# Substitutions in a minibinder against non-ATPase subunit 9

The target is non-ATPase subunit 9 from Prunus dulcis.

Target sequence: MSKKKVGLFCLLKWFLNTKVRILAPRKMEVRSLEWYEHNASCCEEKTSELRPIVEYNKRGKGIGQAHSEMQSYIGVLARSRVPLVDMKWSQIPKDIKEQIWEAVDMAFVVGQGGKNSVLASAAKKWKDFKSTLTRHYILPYTNDREKLSQPPETYKFIEKAQWDAFVASRLSKDFESVHSQHAQIRENELENEL

Starting binder: SEAEYRRKKKEALEYRVEYNIMLDNARRMLGAKDGSPMGQFLDTQKSLMNQFVDNVGDPDKAAAILERMLREVDEQEEYEKAQ

Folding the sequences together gives this model.
């Protein structure tokens, strides 16, 4: 059996027994410890060979499947690890930004641009996520308090306190924008909706 | 609790992405053809990870799926050793 196949099976067993098992304890606990003790050395040697290498064209733009997978993972991390707050990326704590970089660097050979490129992508994906929530899940339901009381099913991992604060902030900003663009809200409609 | 379920779901979604990265890279590195034993094994692992994520709120179901994932890895390893 080739060295690449040996490395694959070591990597998969390590990942399932150490990371995924945390979410499904009990029967796997004993196997995880035994496996870890017997296979740790093998996994350490093979794991570095299995990180996808991100490729770039002559203009420095990422290309290919590894790049697409990295961008998708950055999106997942930006949505799950960065607080849902109506703030600028510069105001996000450095330790959260470091955690995103470390997770990506452990999963990929990032290469060109490195940490700065990864964090720029994270900032954009976080900003795009907030815009998506506002335009598709908040503003259409301005007058539906029950609908706004819970995060969308697609993003039910969002903590309710964060969701409520974000909704309140986005509704306040939308009211200011509509008002400054000379749009008027009829007083009767507002009363009926409150 | 609802908060614990949401936290577990978050982590499961992140692990699925990372696992799929490993599987997709393995397919490329090994040149696994569609329908080959290795290709089918990798596809099955993706399917089982999807089931795991969908059932992370049920500890007994999640544990059973994880056991199946590990069993399939061991069986594929034995198959490859016999080649």
């Amino acid at each position: 059996m080739s060295k690449k196949k040996v490395g694959l099976f070591c990597l998969l067993k390590w990942f399932l027994n150490t990371k995924v098992r945390i979410l499904a304890p009990r029967k796997m606990e004993v196997r995880s410890l035994e496996w870890y003790e017997h296979n740790a050395s093998c996994c350490e040697e093979k794991t570095s060979e299995l990180r996808p290498i991100v490729e770039y064209n002559k203009r420095g733009k990422g290309i290919g499947q590894a790049h697409s997978e990295m961008q998708s993972y950055i999106g997942v991390l930006a949505r799950s690890r960065v607080p849902l707050v109506d703030m600028k990326w510069s105001q996000i704590p450095k330790d959260i930004k470091e955690q995103i970089w470390e997770a990506v660097d452990m999963a990929f050979v990032v290469g060109q641009g490195g940490k700065n490129s990864v964090l720029a992508s994270a900032a954009k994906k976080w900003k795009d996520f907030k815009s998506t929530l506002t335009r598709h899940y908040i503003l259409p339901y301005t007058n539906d308090r029950e609908k706004l009381s819970q995060p969308p099913e697609t993003y039910k991992f969002i903590e309710k306190a964060q969701w409520d604060a974000f909704v309140a902030s986005r509704l306040s900003k939308d009211f200011e924008s509509v008002h400054s663009q000379h749009a008027q809200i009829r007083e009767n409609e507002l009363e009926n909706e409150l | 609790s609802e908060a614990e379920y949401r936290r577990k779901k978050k982590e499961a979604l992140e692990y699925r992405v990372e696992y799929n990265i490993m599987l997709d890279n393995a397919r490329r590195m090994l040149g696994a053809k569609d329908g080959s034993p290795m290709g089918q094994f990798l596809d099955t692992q993706k399917s089982l990870m999807n089931q795991f994520v969908d059932n992370v709120g049920d500890p007994d179901k999640a544990a059973a799926i994880l056991e199946r994932m590990l069993r399939e890895v061991d069986e594929q390893e034995e198959y490859e050793k016999a080649q």

Every structure and outcome here comes from computational prediction, not from measurement.

## Binder helices 1 and 3

The first trial applies K10M/Y15M/L66V to the starting binder. In helix 1, K10 lies against target S80 and F157 and hydrogen-bonds to the S80 backbone, while Y15 covers target F15, K19, V20 and L23. In helix 3, L66 meets target L16, V20 and R21. Does this set disrupt association with the target?

No, predicted association is essentially unaffected, and the start remains the running best. Both methionines keep their predecessors' packing partners, though the hydrogen bond goes and V66 hardly reaches the target. Together, these losses seem tolerable.

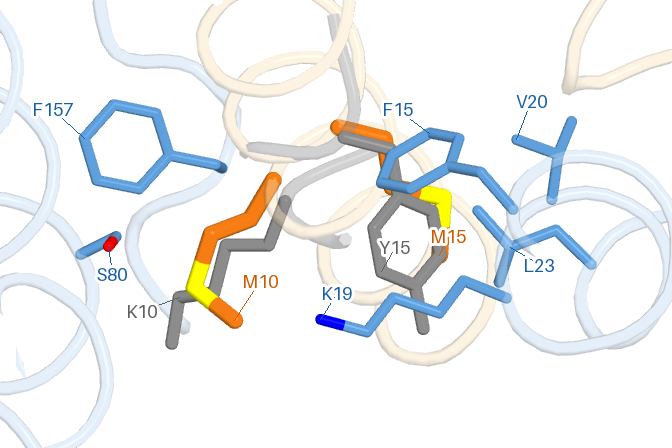
Y15M and K10M near target F15, K19, V20, L23, S80 and F157, with old side chains gray, new ones orange and target residues blue. Only one of the repeated predictions is pictured each time, with dashes for its possible hydrogen bonds; some don't hold up in repeat predictions, and the text doesn't count them.

Binder A62, in helix 3, only grazes target A24. If A62I went on an order sheet, should we expect it to hurt binding?

No, it is predicted to be neutral and is not kept. Isoleucine packs against target A24, but binder F52 loses its own contact there, so one contact may simply replace another.

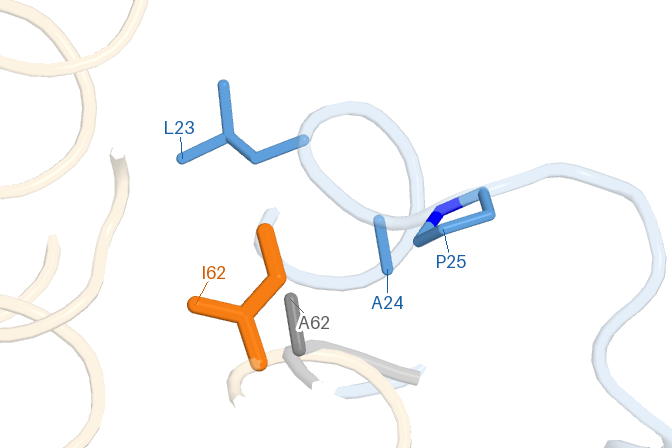
A62I beside target L23, A24 and P25.

Next comes Y19F/L70F/E80A. Binder Y19 rests on target L12, F15 and L16, and L70 on target K13, L16 and N17. Binder E80 touches target M1, K5 and F9, forming a salt bridge with K5. Does the combination strengthen or weaken the complex?

It does neither in the prediction, so the running best stands. F19 keeps the same partners, F70 trades target K13 for M28 and Y36, and A80 loses the salt bridge. Gains and losses may cancel.

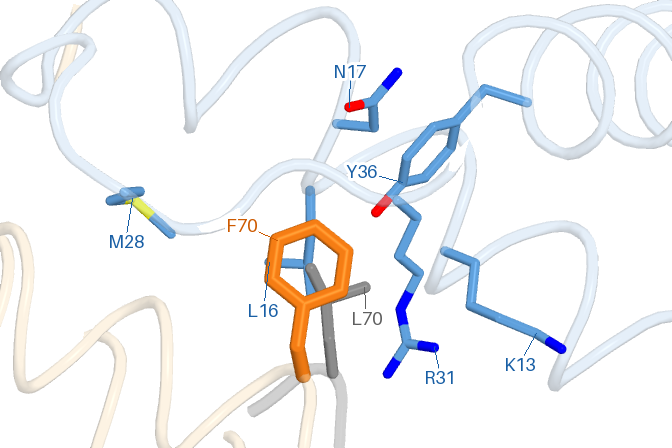
L70F among target K13, L16, N17, M28 and Y36.

Binder E18 packs against target F15 and pairs with the charge of target K19, while binder I21 touches target Y73 and F108. Does E18I/I21V disrupt association?

No, computed association is about the same, and the pair is dropped. I18 gives up the salt bridge but reaches target Y73, while V21 shifts from Y73 to target P52. This suggests that the salt bridge is replaceable.

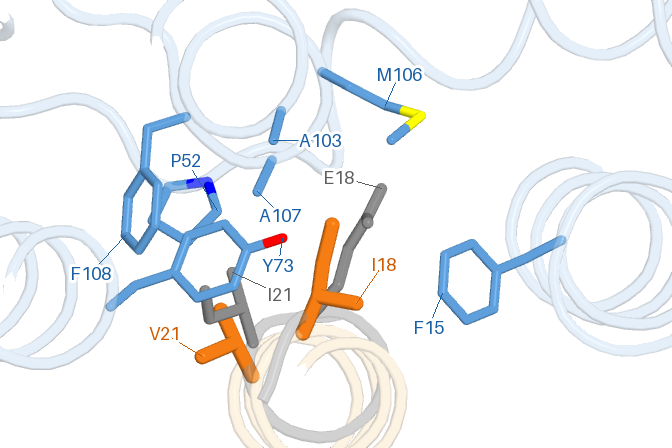
E18I and I21V near target F15, P52, Y73 and F108.

In helix 1, K8 leans on target L23, and Y19 sits on target L12, F15 and L16. Would ordering K8L/Y19F be expected to cost any binding?

No, the modelled effect is neutral, and neither substitution is kept. Both new side chains retain the old partners. The tyrosine hydroxyl has now been removed in two trials without evident cost, so the ring probably does the work.

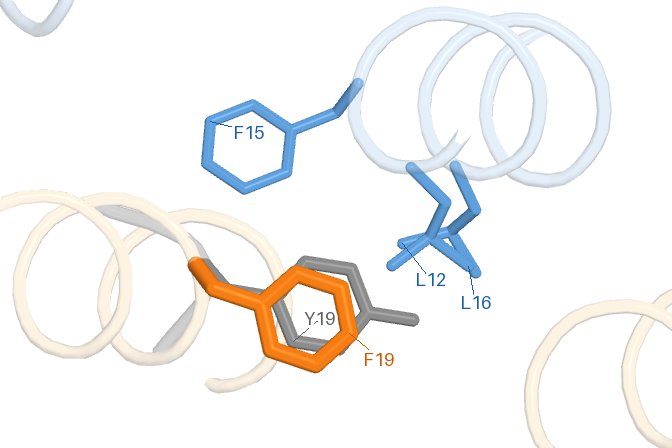
Y19F against target L12, F15 and L16.

## The target's loops and neighboring helices

Binder K9, early in helix 1, makes no lasting contact with the target. Does K9L strengthen or weaken the complex?

It strengthens the predicted complex by a large margin and becomes the running best. L9 packs against target K156 and F157, and binder L13, one helical turn along, now touches F157 too. Leucine probably suits this spot because it can cover the aromatic ring and the hydrocarbon part of the target lysine without bringing another positive charge. As the only substitution in the trial, it earns the credit.

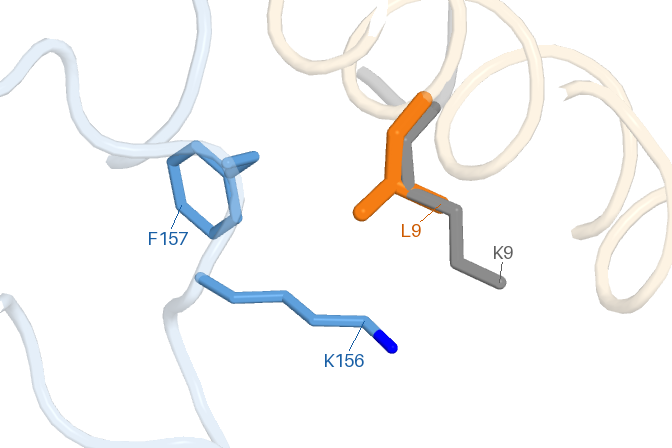
K9L beside target K156 and F157.

Binder K8 touches target L23, and A63 in helix 3 just brushes target A24. Does K8L/A63D disrupt association?

Yes, predicted association is disrupted, and the K9L design remains the running best. L8 still meets target L23, and D63 gains a salt bridge to target R21 and contact with target R26, while binder V56 loses target L23. These contacts do not readily explain the decline. K8L was tolerated alongside Y19F, which casts suspicion on the aspartate without proving it responsible.

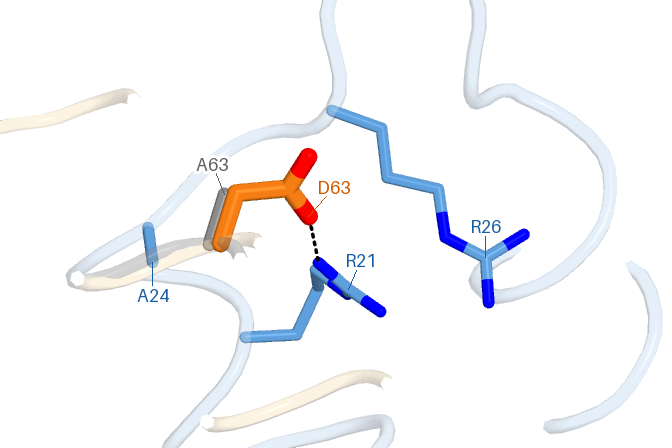
A63D near target R21, A24 and R26.

Now consider A12V/M29A/D74N. Binder A12 scarcely reaches target L23, M29 packs against target K4 and L50, and D74 forms a salt bridge with target K13. Would a binder ordered with these substitutions be expected to bind less well?

Yes, predicted binding suffers, and the set is discarded. V12 gains packing on target L23, but A29 and N74 nearly lose touch with their partners. Removing the long methionine or the charge pair could explain the result, and this trial cannot separate the three changes.

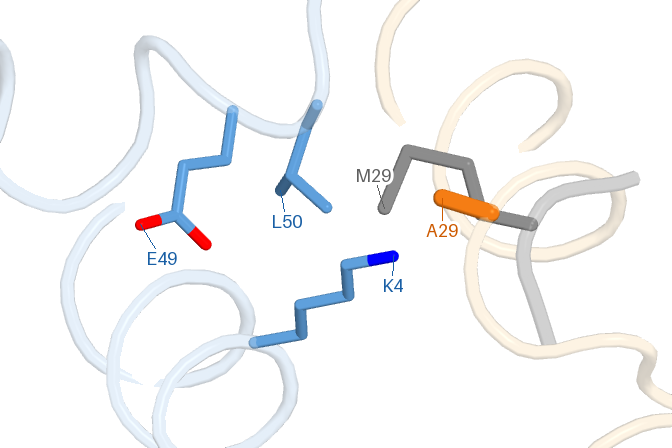
M29A near target K4, E49 and L50.

## Along binder helix 1

Binder Y15 covers target F15, K19, V20 and L23, while binder D24 sits close to the like charge of target E69. Does Y15M/D24N strengthen or weaken the complex?

It strengthens the modelled complex, and both substitutions join the running best. M15 keeps the hydrophobic partners but lets go of target K19. N24 hydrogen-bonds to target E69, so a neutral amide replaces a likely repulsion with a favorable contact. That is the more plausible cause, since Y15M appeared earlier in a neutral set, although neither substitution is tested alone.

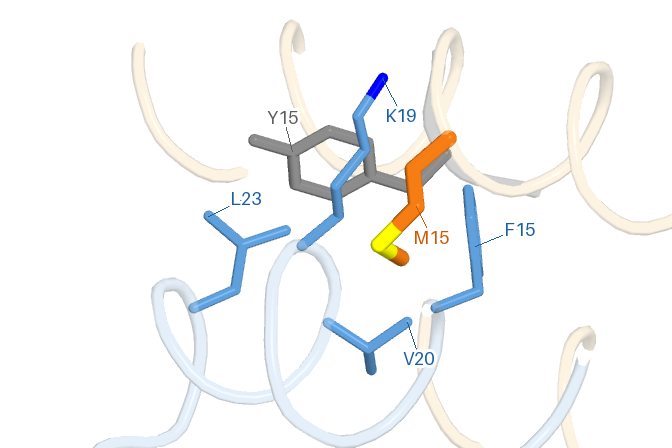
Y15M against target F15, K19, V20 and L23.

Across from helix 1, binder L66 in helix 3 packs against target L16, V20 and R21, and its neighbor E67 forms a salt bridge with R21. Does L66Q/E67I disrupt association?

No, association is predicted to be unaffected, and the running best stays. Q66 hydrogen-bonds to the backbone of target L16 and to target R26, while I67 exchanges its salt bridge for packing on R26. This area appears to accept either arrangement.

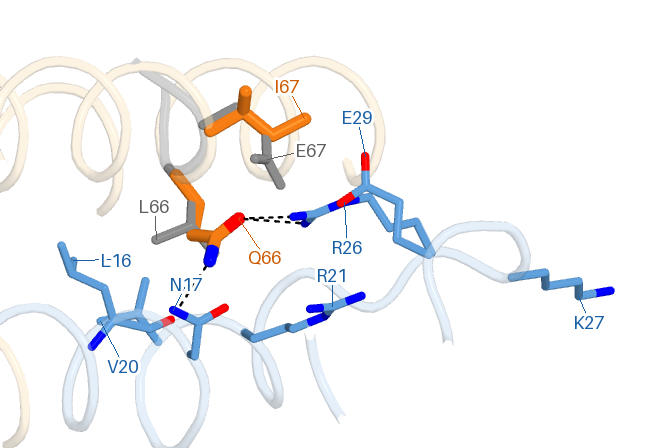
L66Q and E67I near target L16, V20, R21 and R26.

Back in helix 1, K10 lies against target S80 and F157, and V17 against target Y73 and V76. Binder E18 touches target F15 and forms a salt bridge with target K19. With K10R/V17A/E18A on the order sheet, should we expect binding to suffer?

No, it is predicted to help, and all three substitutions are carried forward. R10 adds a hydrogen bond to the backbone of target F157. A17 keeps both of valine's partners, and A18 touches target F15 and Y73 without the salt bridge. Arginine may secure the loop while the alanines let the helix sit snugly, but their separate contributions are unknown.

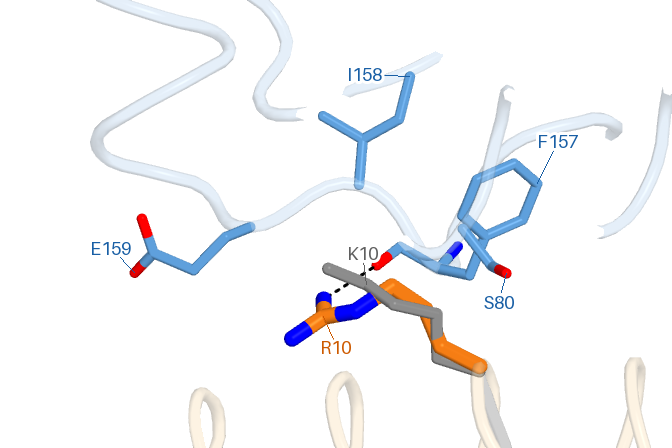
K10R beside target S80, F157, I158 and E159.

Binder Y5 only skims target K156. Binder R6 packs against target P151 and F157 and hydrogen-bonds to target Q150 and the backbone of K156 and I158. In helix 3, E77 touches target F9 and forms a salt bridge with target K13. Does Y5E/R6V/E77F strengthen or weaken the complex?

Neither, according to the prediction, and the set is not adopted. E5 makes no stable contact, V6 lies against target F157 and E159, and F77 meets target M1 and F9. New packing may offset the lost polar bonds, though the contacts alone do not show why those losses cost so little.

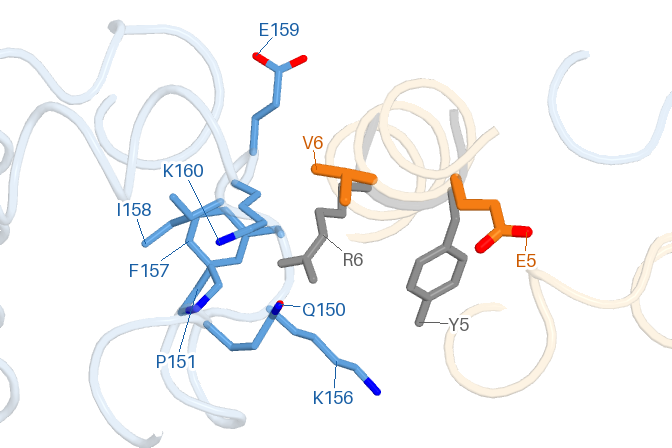
R6V and Y5E near target Q150, P151, K156, F157, I158 and E159.

## Binder helices 2 and 3

Binder A63 is still in only faint contact with target A24. Does A63N disrupt association?

No, computed association is about the same, and alanine stays. N63 hydrogen-bonds to target R21. Like aspartate before it, asparagine reaches this arginine with no improvement, suggesting that the contact offers little.

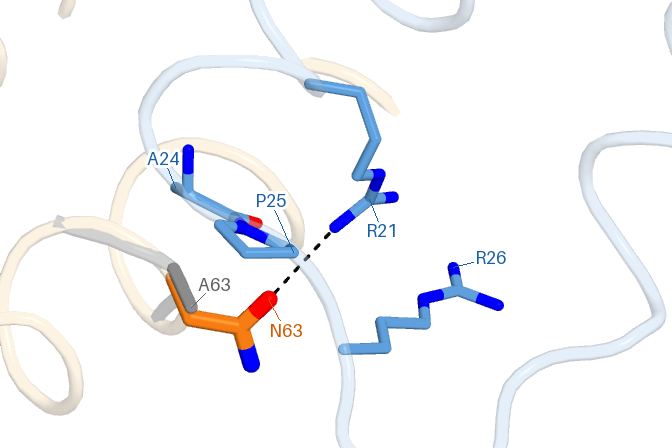
A63N near target R21, A24, P25 and R26.

Binder E2 grazes target Q150, A63 grazes target A24, and Q76 packs against target F9. Is E2Q/A63P/Q76M expected to hurt binding if ordered?

No, it is essentially neutral in the model and is left out. Q2 has no persistent partner, P63 rests on target A24, and M76 keeps target F9. Binder R6 also loses its hydrogen bonds to the target backbone, another hint that these are dispensable.

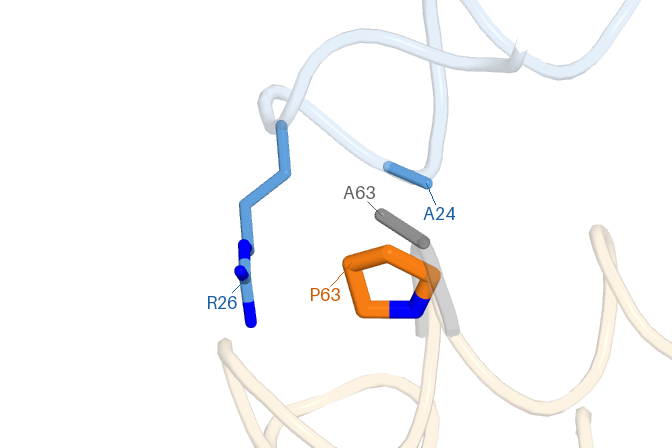
A63P beside target A24 and R26.

In helix 2, binder F41 packs against target F9 and L12. Does F41Q strengthen or weaken the complex?

It is predicted to do neither, so phenylalanine stays. Q41 makes no sustained contact, but binder M38 now touches target F9. Other binder residues also cover this hydrophobic surface, which may make the ring redundant.

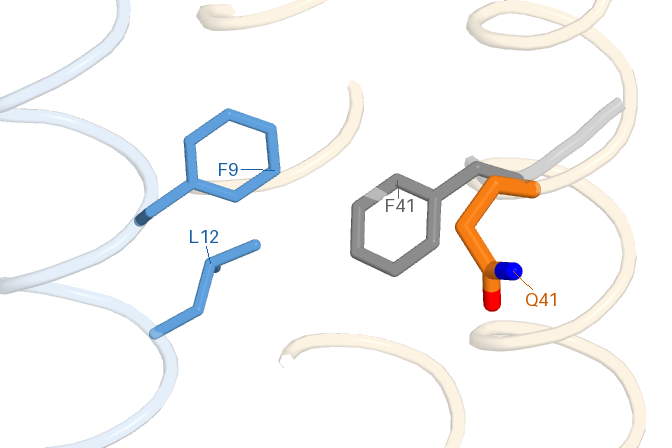
F41Q near target F9 and L12.

Binder D74, in helix 3, forms a salt bridge with target K13. Does D74E disrupt association?

No, predicted association is unaffected, and the running best is unchanged. Glutamate keeps the charge but hardly touches target K13. Losing this bridge therefore seems cheap, which points toward M29A or A12V in the earlier decline with A12V/M29A/D74N, although loss of the charge itself could still matter.

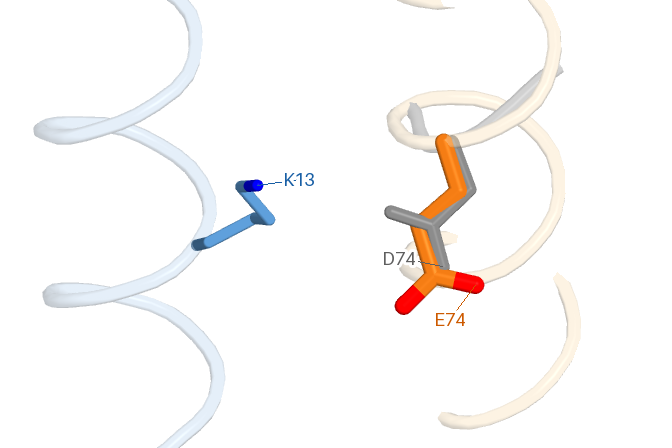
D74E beside target K13.

## What the target favors

The overall best design carries K9L/K10R/Y15M/V17A/E18A/D24N. It is predicted to bind far better than the start, with a confidently modelled interface.

Final binder: SEAEYRRKLREALEMRAAYNIMLNNARRMLGAKDGSPMGQFLDTQKSLMNQFVDNVGDPDKAAAILERMLREVDEQEEYEKAQ

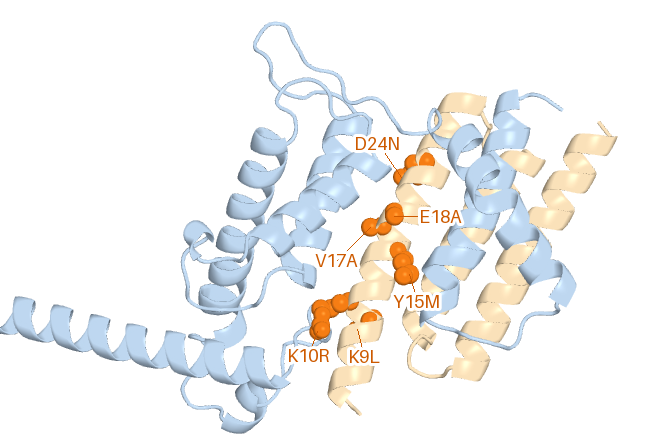
The whole final complex, with the target pale blue, the binder pale orange and the side chains that differ from the start shown as orange spheres.

The predictions most clearly favor leucine over lysine at binder position 9, where it covers target K156 and, with binder L13, target F157. They also favor arginine at 10 together with alanines at 17 and 18, and methionine at 15 together with a neutral hydrogen-bonding residue at 24, facing target E69. Each of these groups is supported only as a combination.

The broad hydrophobic contact runs along target F9, L12, F15, L16, V20 and L23. Binder M15, Y19, M22, F52, L70 and V73 supply much of its nonpolar cover, and an aromatic ring at 19 appears sufficient with or without a hydroxyl. Binder positions 41, 62 and 66 tolerate the changes tried.

The predictions argue against an acid at binder position 24 and, less certainly, against aspartate at 63 or trimming M29 away from target K4 and L50. Salt bridges are a poor guide here: several disappear with no net predicted cost, and a new one accompanies a decline. The best-supported move is to extend hydrophobic packing onto the target's F157 loop.